# Nanobody variants against a Rhabditida galectin

Target, a galectin from Rhabditida: MAVAELKPGKRLDISALPTGKRVNINLYRENKEYALQVSIRFNEGAIVRNAMNNNVWGKEEREGIMPISKGEVFDVTIINEQFSFQIFFNGKRFAAFSHRGSPNDIKTLEIDGDVEIHTVTINDAPGI

Starting nanobody (the binder), numbered sequentially along its chain: QVQLQESGGGSVQPGGSLTLSCAASGYTSSDYLVGWFRQAPGKENEGVAAIRLSSGSTTYADSVKGRFTISRDNAKDTVYLRMNSLKPEDTAIYYCASMDLFSSSPSPFEYWGQGTQVTVSS

Predicted complex (target, then binder):
Amino acid sequence: MAVAELKPGKRLDISALPTGKRVNINLYRENKEYALQVSIRFNEGAIVRNAMNNNVWGKEEREGIMPISKGEVFDVTIINEQFSFQIFFNGKRFAAFSHRGSPNDIKTLEIDGDVEIHTVTINDAPGI
Amino acid sequence: QVQLQESGGGSVQPGGSLTLSCAASGYTSSDYLVGWFRQAPGKENEGVAAIRLSSGSTTYADSVKGRFTISRDNAKDTVYLRMNSLKPEDTAIYYCASMDLFSSSPSPFEYWGQGTQVTVSS
Repeated sequence: MAVAELKPGKRLDISALPTGKRVNINLYRENKEYALQVSIRFNEGAIVRNAMNNNVWGKEEREGIMPISKGEVFDVTIINEQFSFQIFFNGKRFAAFSHRGSPNDIKTLEIDGDVEIHTVTINDAPGI
Repeated sequence: QVQLQESGGGSVQPGGSLTLSCAASGYTSSDYLVGWFRQAPGKENEGVAAIRLSSGSTTYADSVKGRFTISRDNAKDTVYLRMNSLKPEDTAIYYCASMDLFSSSPSPFEYWGQGTQVTVSS
């Protein structure tokens, strides 16, 4: 699923129903490397965040208590800011992910895994 | 409670250099993103540079890239902004701010210093 460019000052809102063990939300740079992957892993009890540079995955960020349950609809918001992504689940801040590349080079959204996607929107994030 | 104090501001001529310091106390984690922000008179606050304390990874605004360098000394809980090739448009109050990357706080940059004035004029 390709979407419009997600520049600083934009927010991505997803409503979805997780149906299995893993849901990945992938944000790609123009060169198709991961600017951010948010990997919801119910079988590990973790939401794993990472990025890829020069074909190498960076250090995984696993901090935080799993905020959502398999089989229940959830909302996730990813706000692109100058220095980081802000990640919210069900309206509550979960974590930030400091940029590991240009904040202006977010070109493509992909959502994959065991998930039914209900809505995907990109809007301005006024008051950031 | 995290507290931040900037220092090192002053007046310089165009082309000059200054180094700002942001001394912190009260960090409960080594995984903060510390940013420098600036506000010129009549303008919106803008981000200048940020550094992740655990990794040393940095990000810069395009307007300062190549001229400014952000660094850290985690033993002293201090972040620095080395500013070279200063221009009149760099004139502003400079603030440091910190974000706990993994807290559930509703505000991303939750802690702010009081600011230090930088003036670049001939």

All structures and binding outcomes here are predictions, with no measurements behind them.

## CDR1, CDR2 and the flank of CDR3

The first variant was Leu33Phe + Ser104Lys. Binder Leu33, in CDR1, lay against target Phe83 and Ser98, while Ser104, in CDR3, grazed target Arg93. With these mutations, binding was predicted to weaken greatly, and the starting sequence remained the parent. The variant could not be placed reliably on the target. Crowding near Phe83 or a positive charge beside Arg93 might have been responsible.

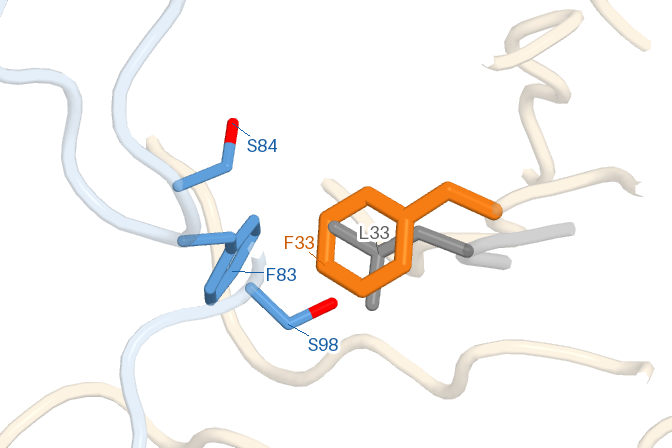
Leu33Phe near target Phe83, Ser84 and Ser98, with the old side chain gray, the new one orange and target residues blue. In every panel, a dashed line is a polar contact in that particular model; the text counts only contacts that most of the models share.

Ser57Thr + Ser104Thr added a methyl group at both positions; Ser57, in CDR2, had no consistent target contact. The predicted interaction gained strength, and this variant became the parent sequence. Thr57 brushed target His99, and Thr104 rested against target Lys92. A little extra contact surface may have helped, though neither mutation could be credited alone.

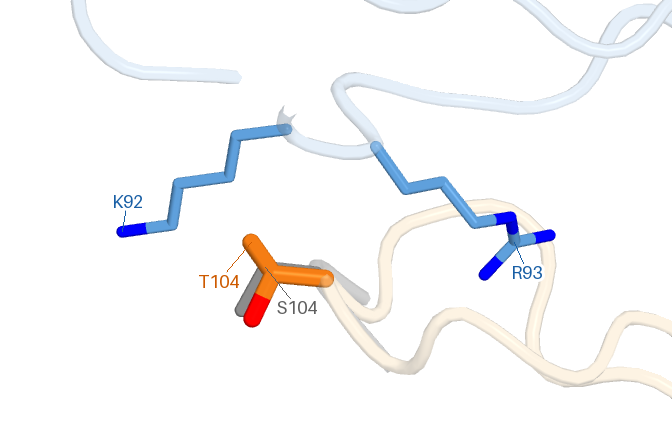
Ser104Thr near target Lys92 and Arg93.

Arg52Asp reversed the charge of a CDR2 residue that formed a salt bridge with target Glu61 but also lay near target Arg100. The mutation stabilized the modelled complex substantially and was carried into the parent sequence. Asp52 nestled against target Ser98 and hydrogen-bonded to it. In CDR3, Phe102 picked up contact with Glu61, and Ser105 gained a backbone-mediated hydrogen bond to Arg93. A closer fit and relief of repulsion from Arg100 plausibly outweighed both the lost salt bridge and the acidic pairings that appeared, binder Asp52 near Glu61 and binder Asp31 near target Glu63.

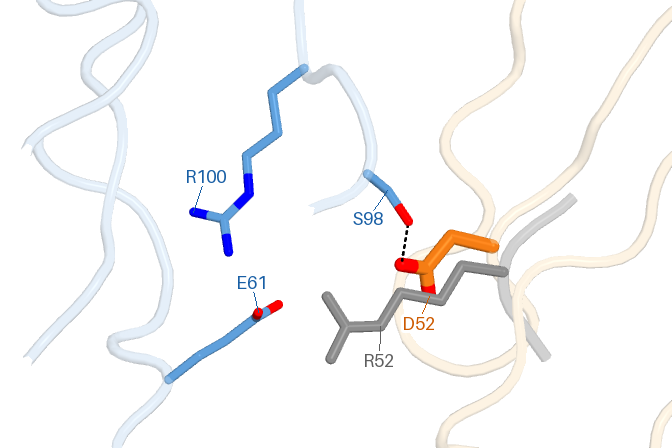
Arg52Asp near target Glu61, Ser98 and Arg100.

## CDR3 along the target strand

Leu101Phe enlarged a residue that leaned on target Ala96 and shared a backbone-to-backbone hydrogen bond with it. The variant was predicted to rank far below the parent sequence as a binder. Phe101 kept both interactions, and binder Met99, Phe102 and Pro108 reached target Ala96, Ala95 and Glu81, respectively. However, the binder-to-target contacts from Leu33 to Ser98, Phe102 to Glu61 and Ser105 to Arg93 disappeared, suggesting that the ring shifted the surrounding loops.

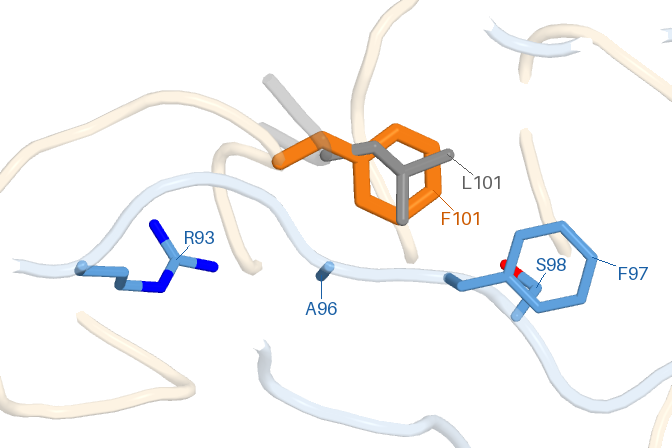
Leu101Phe near target Arg93, Ala96, Phe97 and Ser98.

Leu101Asn put a small polar side chain at the same Ala96 contact. The binder was predicted to hold the target less firmly, so Leu101 stayed. Asn101 preserved the interactions with Ala96, and Met99 and Phe102 shifted as before, with Leu33 again leaving Ser98 and Phe102 leaving Glu61. Since both a larger and a more polar residue disturbed these neighbours, leucine probably supplied a suitable combination of shape and hydrophobicity.

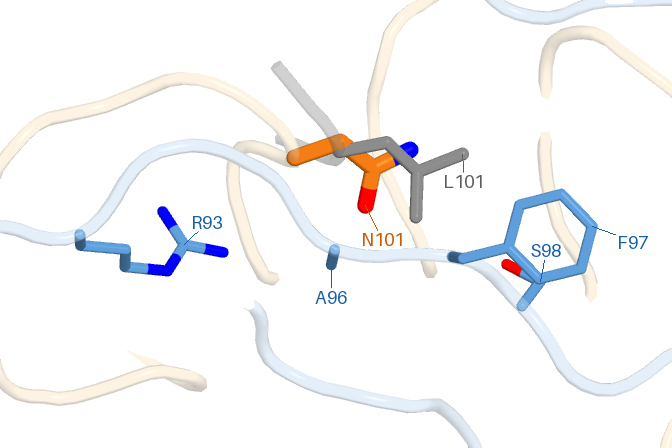
Leu101Asn near target Arg93, Ala96, Phe97 and Ser98.

Phe102Leu + Ser105Asp replaced the ring lying across target Glu61 and Glu63 and the serine bonded to Arg93. Predicted binding persisted essentially unchanged, and the parent sequence was retained. Leu102 kept the Glu63 contact, whereas Asp105 only skimmed Arg93 and formed no salt bridge. Binder Pro108 left target Gln86, while Thr57 and Thr104 settled against Arg100 and Lys92, so gains and losses may have balanced.

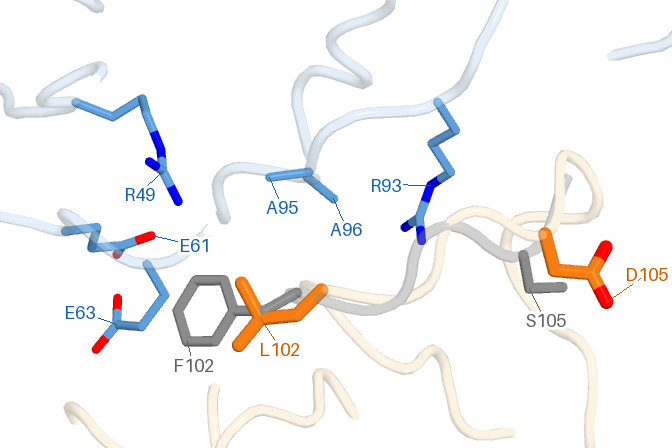
Phe102Leu + Ser105Asp near target Arg49, Glu61, Glu63, Arg93, Ala95 and Ala96.

Thr57Gln + Phe102Glu altered the same ring together with the threonine that lightly touched target His99 and Arg100. The modelled interaction lost strength against the parent sequence, and the pair was dropped. Gln57 remained just as peripheral, but Glu102 placed a negative charge against Glu63. Repulsion there was the likelier cause, although it was not tested separately.

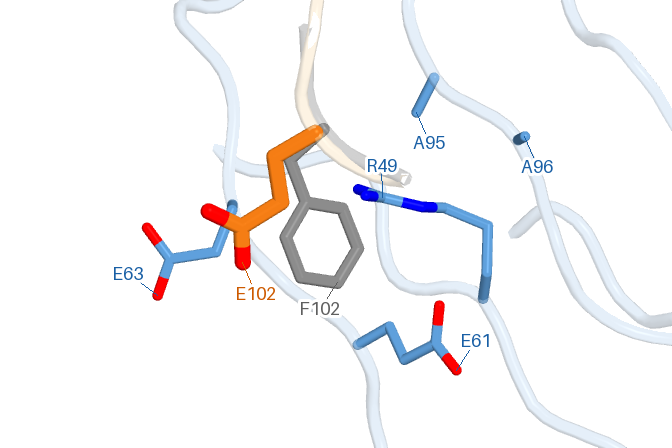
Phe102Glu near target Arg49, Glu61, Glu63, Ala95 and Ala96.

## The surface around target Phe83

Thr59His changed a CDR2 residue that bordered target Phe83. It left the predicted stability of the complex about the same and was not adopted. His59 kept that contact, lay against target His99 and hydrogen-bonded to its backbone, while Thr104 met Arg93. These gains were perhaps offset as Leu33 withdrew from Ser98 and binder Phe109 from Phe83.

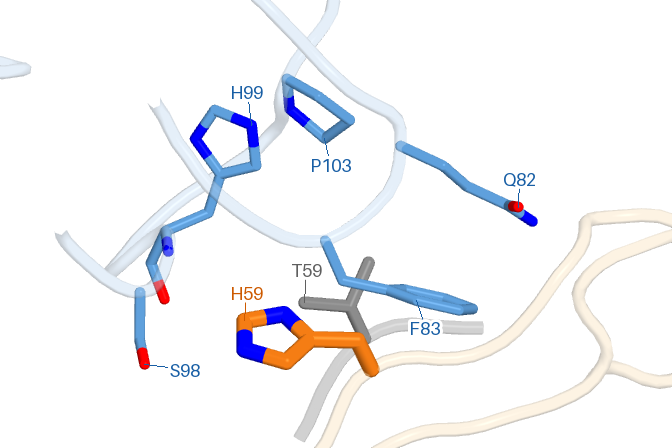
Thr59His near target Gln82, Phe83, Ser98, His99 and Pro103.

Thr59Trp introduced a larger ring at this Phe83 contact. The variant was expected to bind far more weakly than the parent sequence and was discarded. Trp59 still touched Phe83 but lacked histidine's bond to His99. Leu33 lost Ser98, and Asp52 moved away from Glu61. The indole may have displaced the binder without compensation, though the contacts did not fully explain so large a drop.

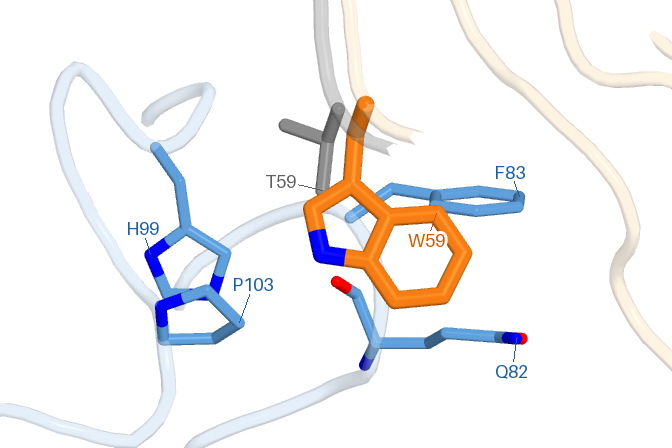
Thr59Trp near target Gln82, Phe83, His99 and Pro103.

Leu33Phe + Asp52Glu enlarged both binder residues that rested against target Ser98, one of which, Leu33, also met Phe83. The binder held the target much less firmly in the prediction, and neither mutation was kept. Phe33 retained its partners, but Glu52 lost the contact and hydrogen bond with Ser98 while remaining near Glu61. In CDR3, Leu101 no longer leaned on Ala96, Phe102 traded Glu61 for Ala95, and Ser105 released Arg93. Either added bulk could have spoiled the fit.

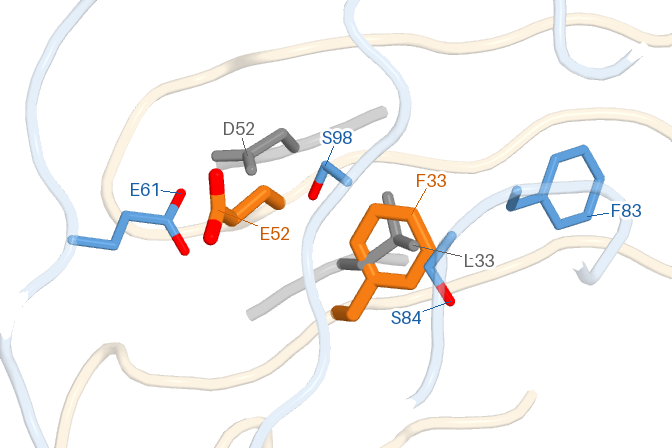
Leu33Phe + Asp52Glu near target Glu61, Phe83, Ser84 and Ser98.

Ala50Phe + Leu101Gln replaced a small CDR2 residue facing target Phe83 and the leucine at Ala96. Binding was predicted to weaken sharply, leaving the parent sequence in place. No dependable binding geometry emerged. A ring might not fit at position 50, and polar glutamine might share asparagine's drawback at 101, but their effects could not be separated.

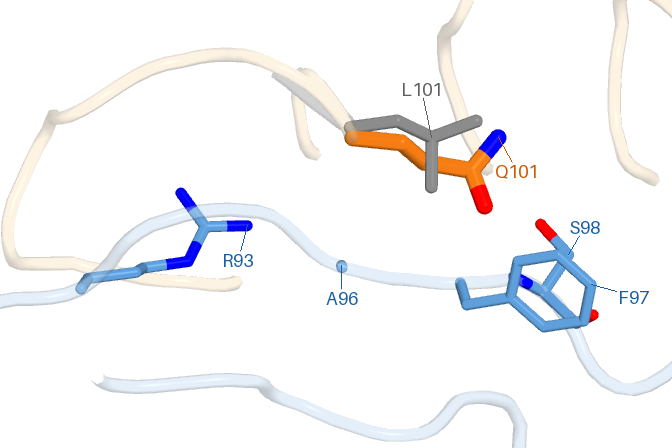
Leu101Gln near target Arg93, Ala96, Phe97 and Ser98, with the variant superimposed on the parent's pose.

Leu33His altered only the leucine between target Phe83 and Ser98. The predicted interaction lost much of its strength, and the mutation was rejected. The binder's placement again became uncertain. Together with the Phe33 variants, this suggested that a flat ring, polar or not, suited the site less well than a branched aliphatic side chain.

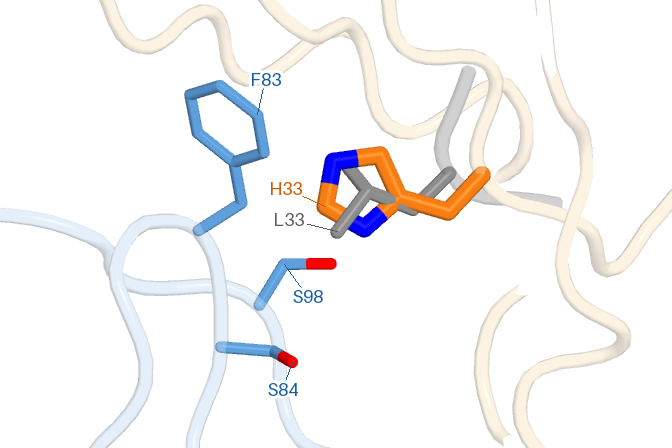
Leu33His near target Phe83, Ser84 and Ser98.

## CDR3 and the interface margins

Pro108Leu replaced the CDR3 proline that rested on target Gln86. The computed complex was about as stable as before, so the parent sequence stood. Leu108 kept Gln86 and reached target Ile128; binder Ser54 also hydrogen-bonded to target Lys59, and Thr57 lay against Arg100. These additions brought no evident benefit, possibly because the loop gave up proline's rigidity.

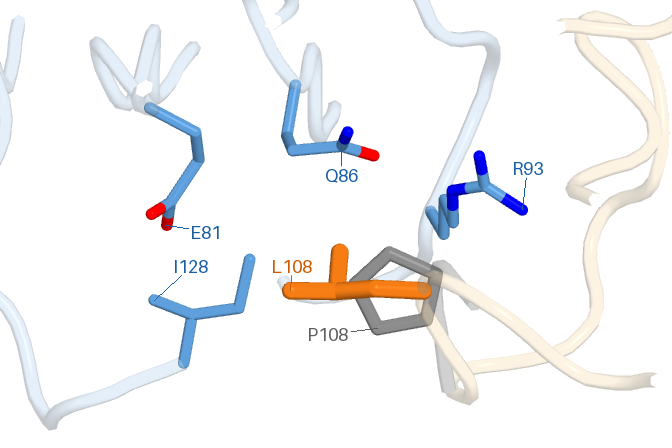
Pro108Leu near target Glu81, Gln86, Arg93 and Ile128.

Asp100Glu lengthened a binder residue joined to target Arg93 by a backbone-mediated hydrogen bond. The variant ranked alongside the parent sequence in predicted binding and did not replace it. The bond survived, while Met99 gained Ala96 and Pro108 lost Gln86. Side-chain length probably mattered little to an interaction made through the backbone.

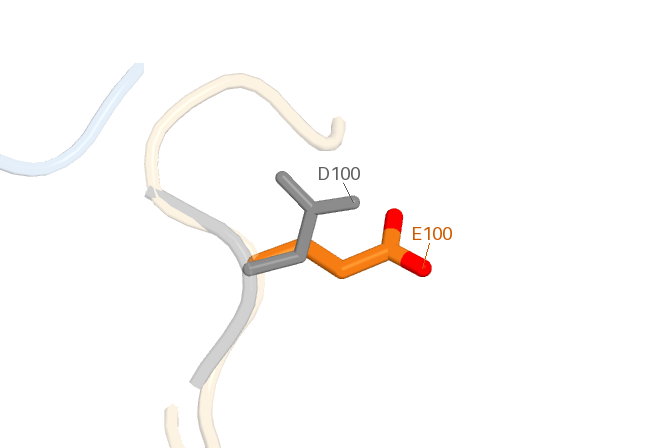
Asp100Glu, with no target residue near enough to be drawn.

Thr57His + Phe102His changed the threonine skirting target His99 and Arg100 and the ring over Glu61 and Glu63. The binder was predicted to hold the target about as firmly, and the parent sequence was kept. His57 lay against Arg100, and His102 contacted Glu63 and hydrogen-bonded to it. Thr104 met Arg93, but Asp100 lost its bond to that residue, which may have cancelled any gain.

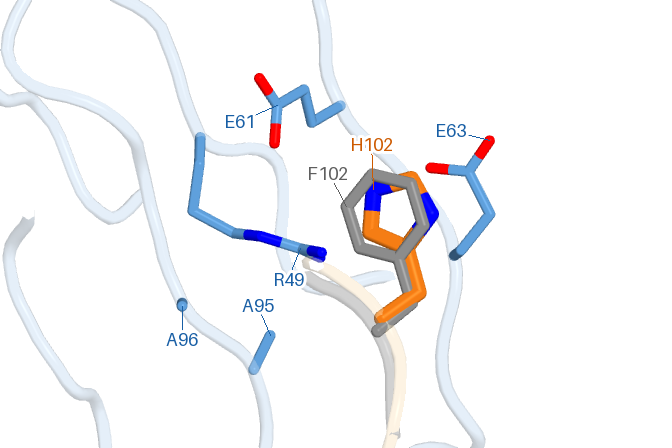
Phe102His near target Arg49, Glu61, Glu63, Ala95 and Ala96.

## The complex and the target's preferences

The best design carried Arg52Asp + Ser57Thr + Ser104Thr. It had a confidently modelled interface and was predicted to bind far better than the starting nanobody.

Its sequence: QVQLQESGGGSVQPGGSLTLSCAASGYTSSDYLVGWFRQAPGKENEGVAAIDLSSGTTTYADSVKGRFTISRDNAKDTVYLRMNSLKPEDTAIYYCASMDLFSTSPSPFEYWGQGTQVTVSS

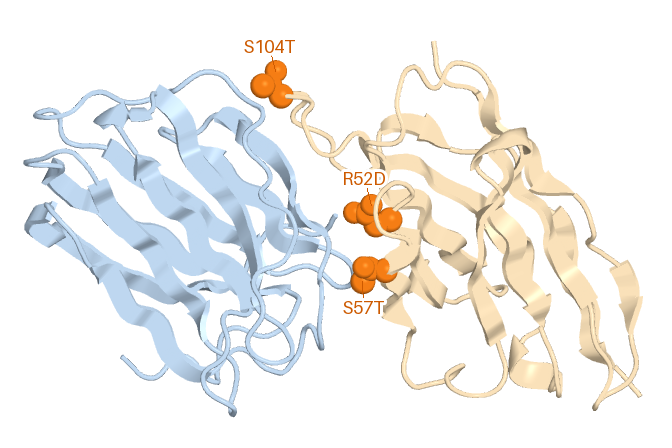
The whole final complex, with the target pale blue, the binder pale orange and side chains differing from the start as orange spheres.

The predictions favor a compact, largely hydrophobic cradle for target Phe83, formed by binder Leu33, Phe37, Ala50, Thr59 and Phe109, with Gly47 hydrogen-bonded to target Gln82 nearby. They favor a short, hydrogen-bonding aspartate at binder position 52 against target Ser98, even at the cost of a salt bridge. In CDR3, they favor leucine at 101, paired through its backbone with target Ala96, while Asp100, Ser103 and Ser105 engage target Arg93 through backbone-mediated bonds.

Binder positions 57, 100, 102, 105 and 108 appeared more forgiving, although an acid at 102, beside target Glu63, is probably best avoided. The predictions also disfavor rings at 33, tryptophan at 59, aromatic or amide side chains at 101 and, less certainly, added bulk at 50 or glutamate at 52. Extra contacts at the margins offered little when the fit around Phe83, Ala96 and Ser98 was disturbed.